# Antibody Fv variants against TsaE

The target is the tRNA threonylcarbamoyladenosine biosynthesis protein TsaE.

Target sequence: MKIYTYSEEETKILGKIIGEFIKSEGIKVVALYGEMGAGKTVLTKGIASAFGIDEKNIASSSFVIISHYPEHNFYHIDLYRIENITKEDMDLWDYFESGVCVIEWAEKLSELPEKTLKITIDLASENSRIFNLEF

Starting Fv, with VH and VL each numbered sequentially: VH: QVQLVQSGAEVKKPGASVKVSCKASGYTFTGSSMNWMRQAPGQGLEWMGWIDNNPNIKKYADKFQGRVTFTLDTSISTAYMELSRLRSDDTAVYYCARFDFELEVIDYWGQGTLVTVSS VL: DVVMTQSPLSLPVTLGQPASISCRSSQSVDDKNGNTHLHWYLQKPGQSPQLLIYKVSNRFSGVPDRFSGSGSGTDFTLKISRVEAEDVGVYYCMQTGQSEFTFGQGTKLEIK

All structures and binding outcomes here come from prediction, and none has been measured.

1. VH W50E + VH F101W changes two aromatic residues: Trp50 in CDR-H2 rests on target Ile65 and Ile82, and Phe101 in CDR-H3 on target Phe63 and Val64. Introducing the pair sharply decreases predicted affinity. The variant cannot be placed reliably on the target, so its contacts are unknown. A carboxylate probably suits the isoleucines poorly, and the larger ring may crowd its site, but the effects cannot be separated. Neither mutation is kept.

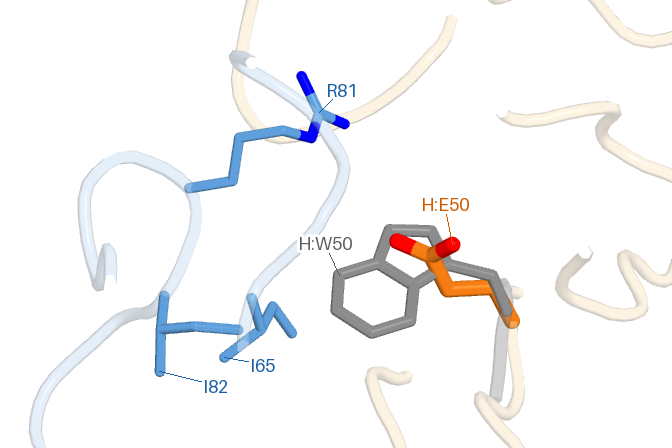
VH W50E beside target Ile65, Arg81 and Ile82, with the old side chain gray, the new one orange and target residues blue. In every panel, a dashed line is a polar contact in that particular model; a bond that most other predictions lack is treated as absent in the text.

2. VL D31W replaces a CDR-L1 aspartate that only grazes target Ser62, Tyr80 and Arg81. What the mutation does is leave predicted binding about where it was. The tryptophan hydrogen-bonds to target Ser62 and lies against Phe63, Tyr80 and Arg81. Target Arg81 also gains a salt bridge to VH Asp52 and contact with VH Phe101, while VL Asn33 loses its hydrogen bond to the target Ser60 backbone. Gains and costs may cancel, and the starting design stays.

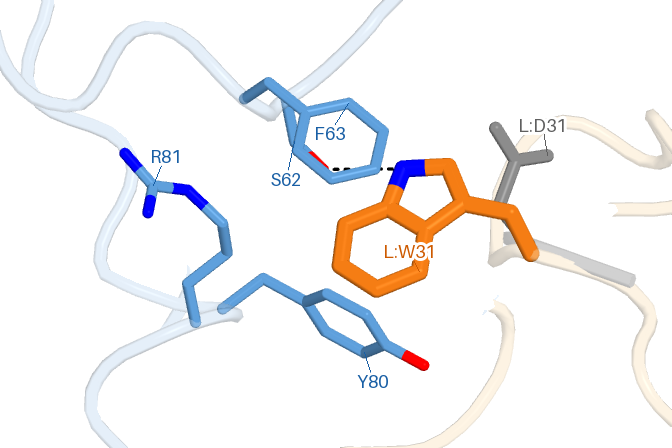
VL D31W with target Ser62, Phe63, Tyr80 and Arg81.

3. VH D52W + VH I57R alters CDR-H2, where Asp52 touches target Ile65 and Ile57 touches target Ile65 and Ile82. As a result, predicted affinity falls steeply, and no dependable binding arrangement emerges. Either a bulky ring or a positive charge could disturb this nonpolar patch. Both mutations are dropped.

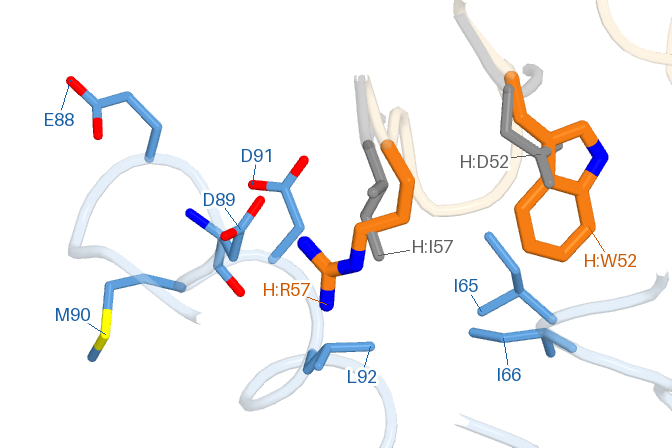
VH D52W + VH I57R laid onto the earlier design's pose, near target Ile65, Ile66, Glu88, Asp89 and Met90.

4. VH P55T replaces a CDR-H2 proline that sits against target Ile65 and Ile66. Introducing it increases predicted affinity. Threonine retains only the contact with target Ile66, and VH Asn54 loses its hydrogen bond to target Tyr95, so the contacts do not explain the gain. Release from proline's backbone constraint may let the loop settle better. This becomes the best design so far.

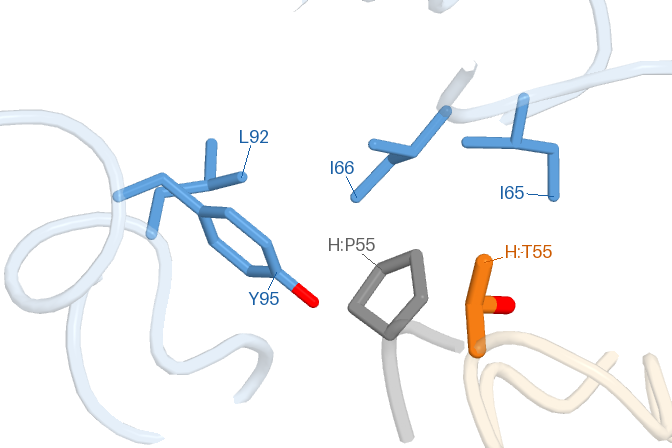
VH P55T with target Ile65, Ile66, Leu92 and Tyr95.

5. VH D52T changes the aspartate lying against target Ile65. Its effect is to leave computed binding essentially as it was. Threonine only brushes target Phe63, Val64 and Ile65, while VH Ile57 reaches target Ile66. VL Lys32 trades a salt bridge with target Glu104 for a hydrogen bond to the target Ser60 backbone. The charge at VH position 52 appears dispensable, but the mutation is not carried forward.

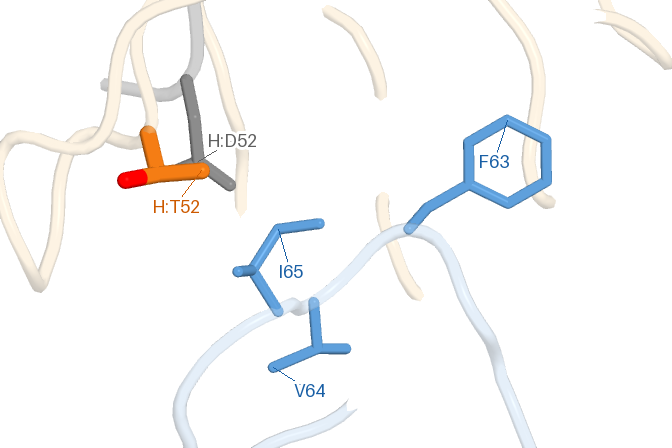
VH D52T with target Phe63, Val64 and Ile65.

6. VH F101I + VL D31W replaces the ring against target Phe63 and Val64, and the aspartate skimming target Met36, Ser62, Tyr80 and Arg81. As a result, modelled affinity drops greatly, and the complex has no reliable structure. VL D31W alone is neutral in variant 2, so suspicion falls on the lost VH Phe101 ring, although that change is not tested separately. The pair is set aside.

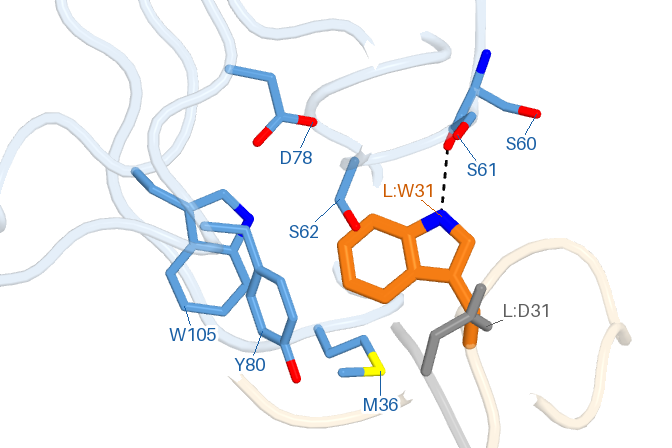
VL D31W with target Met36, Ser60, Ser61, Ser62 and Tyr80.

7. VH F99L + VL H37Y changes a CDR-H3 residue and a CDR-L1 residue that both contact target Phe63. Introducing them increases predicted affinity. Leucine and tyrosine both keep that contact, and VL Asp31 gains a hydrogen bond to target Ser62. Shrinking one side chain while enlarging the other may improve the fit around the target ring, though neither can be credited alone. Both join the best design so far.

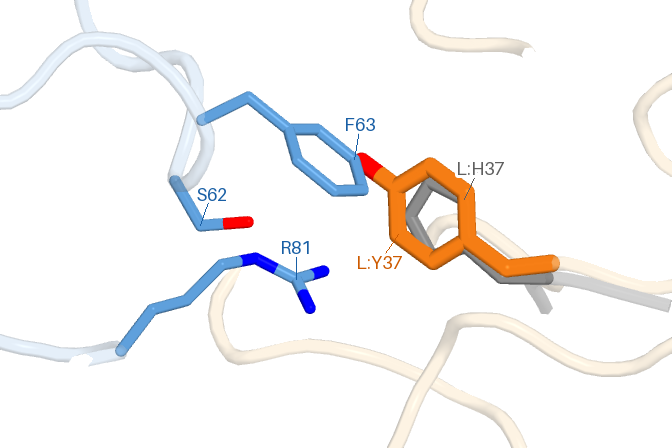
VL H37Y with target Ser62, Phe63 and Arg81.

8. VH I57M + VH E104I replaces an isoleucine that now touches target Ile65 and Met90, and a CDR-H3 glutamate that hydrogen-bonds to target Ser61 and rests on Phe63. What the pair does is greatly reduce predicted binding. Methionine keeps the old contacts and adds target Ile82, while the new isoleucine meets target Ser61 and Phe63 without a hydrogen bond. VL gains contacts with target Thr41 and Phe63, but VL Asp31 loses its bond to target Ser62. Added packing seems a poor substitute for these polar contacts, although either mutation could be responsible. Neither is kept.

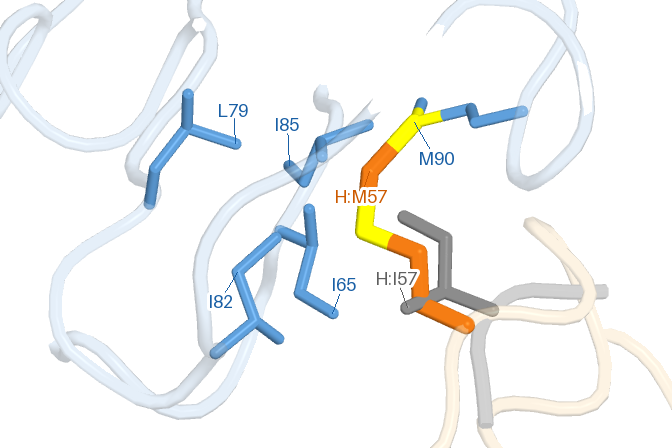
VH I57M with target Ile65, Leu79, Ile82, Ile85 and Met90.

9. VL D30V + VL Y37M changes a CDR-L1 aspartate with no consistent target contact, and the tyrosine against target Phe63. As a result, predicted affinity increases. Valine just reaches target Tyr80, and methionine stays on target Phe63. VH Phe101 gains a backbone hydrogen bond to target Ser61, while VH Glu104 packs against that serine and bonds to the target Ser62 backbone. Flexible methionine may let CDR-H3 seat better, but removing the aspartate could also contribute. The pair enters the best design so far.

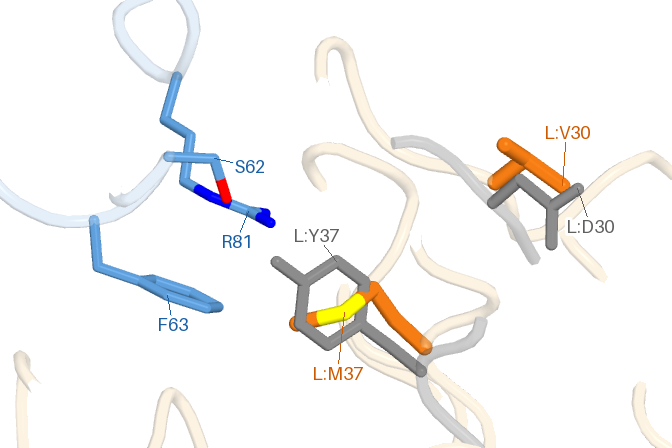
VL D30V + VL Y37M with target Ser62, Phe63 and Arg81.

10. VL K32A shortens a CDR-L1 lysine that lies along target Met36, Ser62 and Tyr80, forms a salt bridge with target Asp78, and hydrogen-bonds through its backbone to target Tyr80. Introducing it decreases predicted affinity. Alanine touches target Met36, Tyr80 and Trp105, and VL Gly97 gains a backbone bond to target Tyr80. However, the salt bridge disappears, as does the bond from VH Glu104 to target Ser62. Lost charge and reach are the likely causes, and lysine stays.

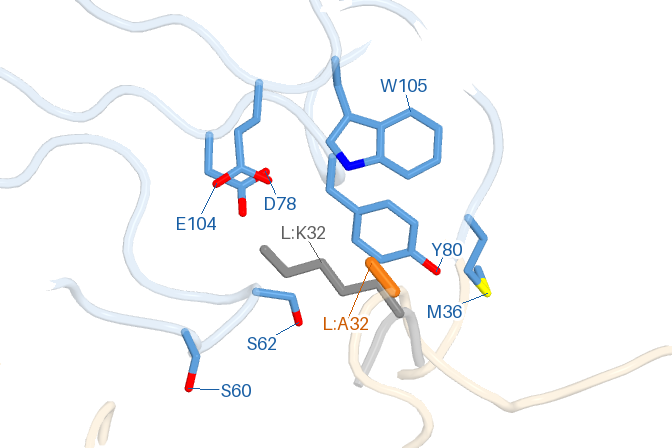
VL K32A with target Met36, Ser62, Asp78, Tyr80 and Trp105.

11. VH W50I replaces the tryptophan spanning target Ile65 and Ile82. What it does is severely reduce predicted binding. The new isoleucine makes no lasting contact with the target. Hydrophobicity alone thus appears insufficient, and the broad indole is probably needed to reach this patch. Tryptophan is retained.

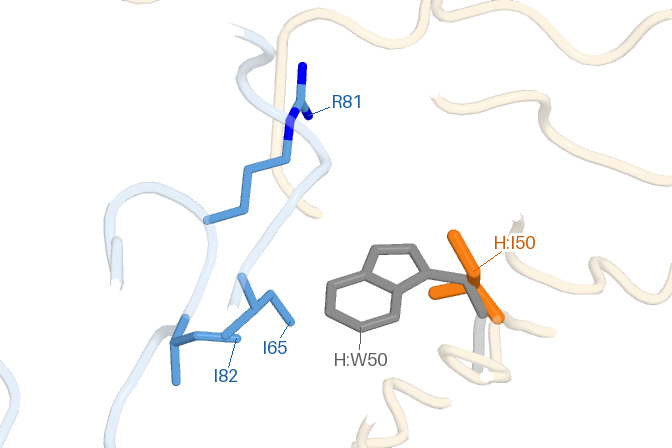
VH W50I with target Ile65, Arg81 and Ile82.

12. VL K32L puts a sizeable nonpolar side chain in place of the lysine paired with target Asp78. As a result, computed affinity decreases. Leucine preserves packing with target Met36, Ser62 and Tyr80, but lacks the salt bridge and the backbone bond to Tyr80. Together with variant 10, this suggests that lysine's polar interactions matter beyond the space it fills. The mutation is dropped.

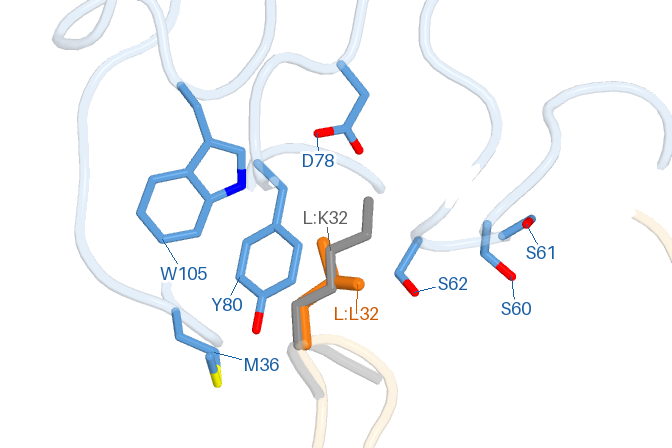
VL K32L with target Met36, Ser62, Asp78, Tyr80 and Trp105.

13. VH E104Y + VL N33T replaces the glutamate that bonds to target Ser61 and Ser62 and touches Phe63, and the CDR-L1 asparagine bonded to the target Ser60 backbone. Introducing the pair greatly decreases predicted affinity. Tyrosine lies on target Ser61 and Phe63, and threonine on target Ser61, but neither forms a hydrogen bond. VH Phe101 also loses its bond to target Ser61. The serines seem to need precisely placed partners, though the blame cannot be divided. Neither mutation is kept.

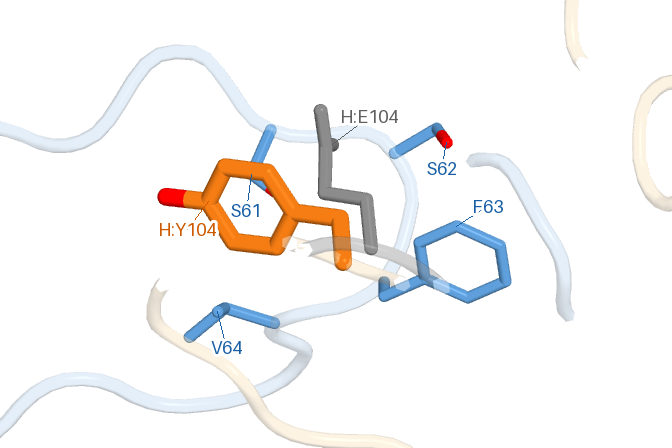
VH E104Y with target Ser61, Ser62, Phe63 and Val64.

14. VL D31G + VL N33S changes the aspartate that bonds to target Ser62 and touches Tyr80, and the asparagine bonded to target Ser60. Their joint effect is to reduce predicted binding sharply. Glycine merely grazes target Met36 and Tyr80, and serine hardly reaches target Ser60. VL Lys32 loses its contact with target Met36 and its backbone bond to target Tyr80. The shorter residues probably loosen CDR-L1, despite new contacts elsewhere with target Ser62 and Asp78. Both are set aside.

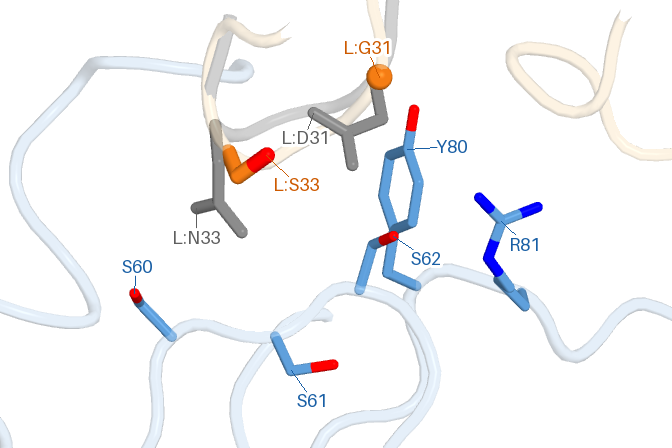
VL D31G + VL N33S with target Ser60, Ser61, Ser62, Tyr80 and Arg81.

15. VH F101P + VL K32F replaces the ring against target Phe63 and Val64, and the lysine paired with target Asp78. As a result, predicted affinity falls steeply. Proline keeps the backbone bond to target Ser61 but gives up the packing. The new phenylalanine meets target Met36, Ser62 and Tyr80 without a salt bridge, and VL Asp31 disengages from target Ser62. Both mutations plausibly contribute, and neither is carried forward.

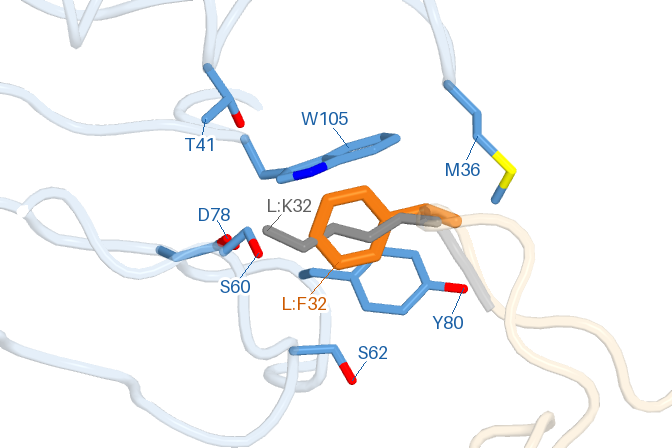
VL K32F with target Met36, Thr41, Ser62, Asp78 and Tyr80.

The best design overall is variant 9, which differs from the start by VH P55T + VH F99L + VL D30V + VL H37M. It is predicted to bind far better than the start, with a confidently modelled interface.

Final sequences: VH: QVQLVQSGAEVKKPGASVKVSCKASGYTFTGSSMNWMRQAPGQGLEWMGWIDNNTNIKKYADKFQGRVTFTLDTSISTAYMELSRLRSDDTAVYYCARLDFELEVIDYWGQGTLVTVSS VL: DVVMTQSPLSLPVTLGQPASISCRSSQSVVDKNGNTMLHWYLQKPGQSPQLLIYKVSNRFSGVPDRFSGSGSGTDFTLKISRVEAEDVGVYYCMQTGQSEFTFGQGTKLEIK

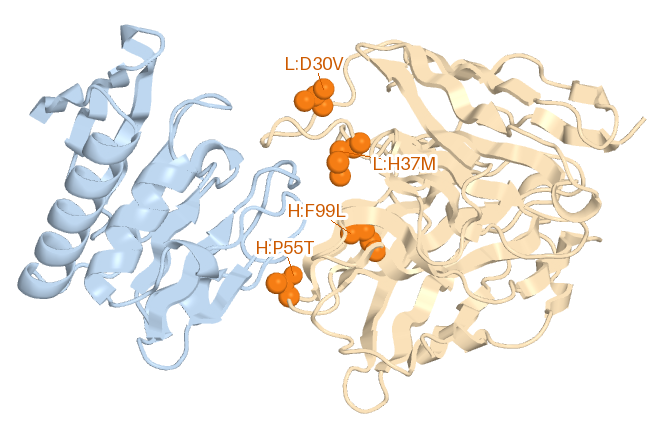
The final complex, with the target pale blue, the binder pale orange and side chains that differ from the start as orange spheres.

The predictions favor nonpolar packing around target Phe63, supplied by VH Leu99, VH Phe101, VL Met37 and VL Phe101. On the neighbouring patch of target Ile65, Ile66, Ile82 and Met90, they favor a large aromatic at VH position 50 and threonine over proline at VH position 55, with VH Ile57 retained. Valine at VL position 30 is supported only as part of a pair.

The target's polar surface favors specific partners: VH Glu104, VL Asp31 and VL Asn33 for target Ser60 to Ser62, and the positively charged VL Lys32 for target Asp78. In CDR-L3, VL Thr96 and VL Ser99 hydrogen-bond to target Arg81 and Glu83, though neither is varied. Threonine at VH position 52 and tryptophan at VL position 31 are each tolerated in earlier designs, without predicted gain.

The predictions argue most directly against shrinking VH Trp50 or making VL Lys32 nonpolar. On the less certain evidence of paired mutations, they also disfavor replacing VH Phe101, adding bulk and charge beside target Ile65, and giving up hydrogen bonds to the target serines, even in exchange for more packing.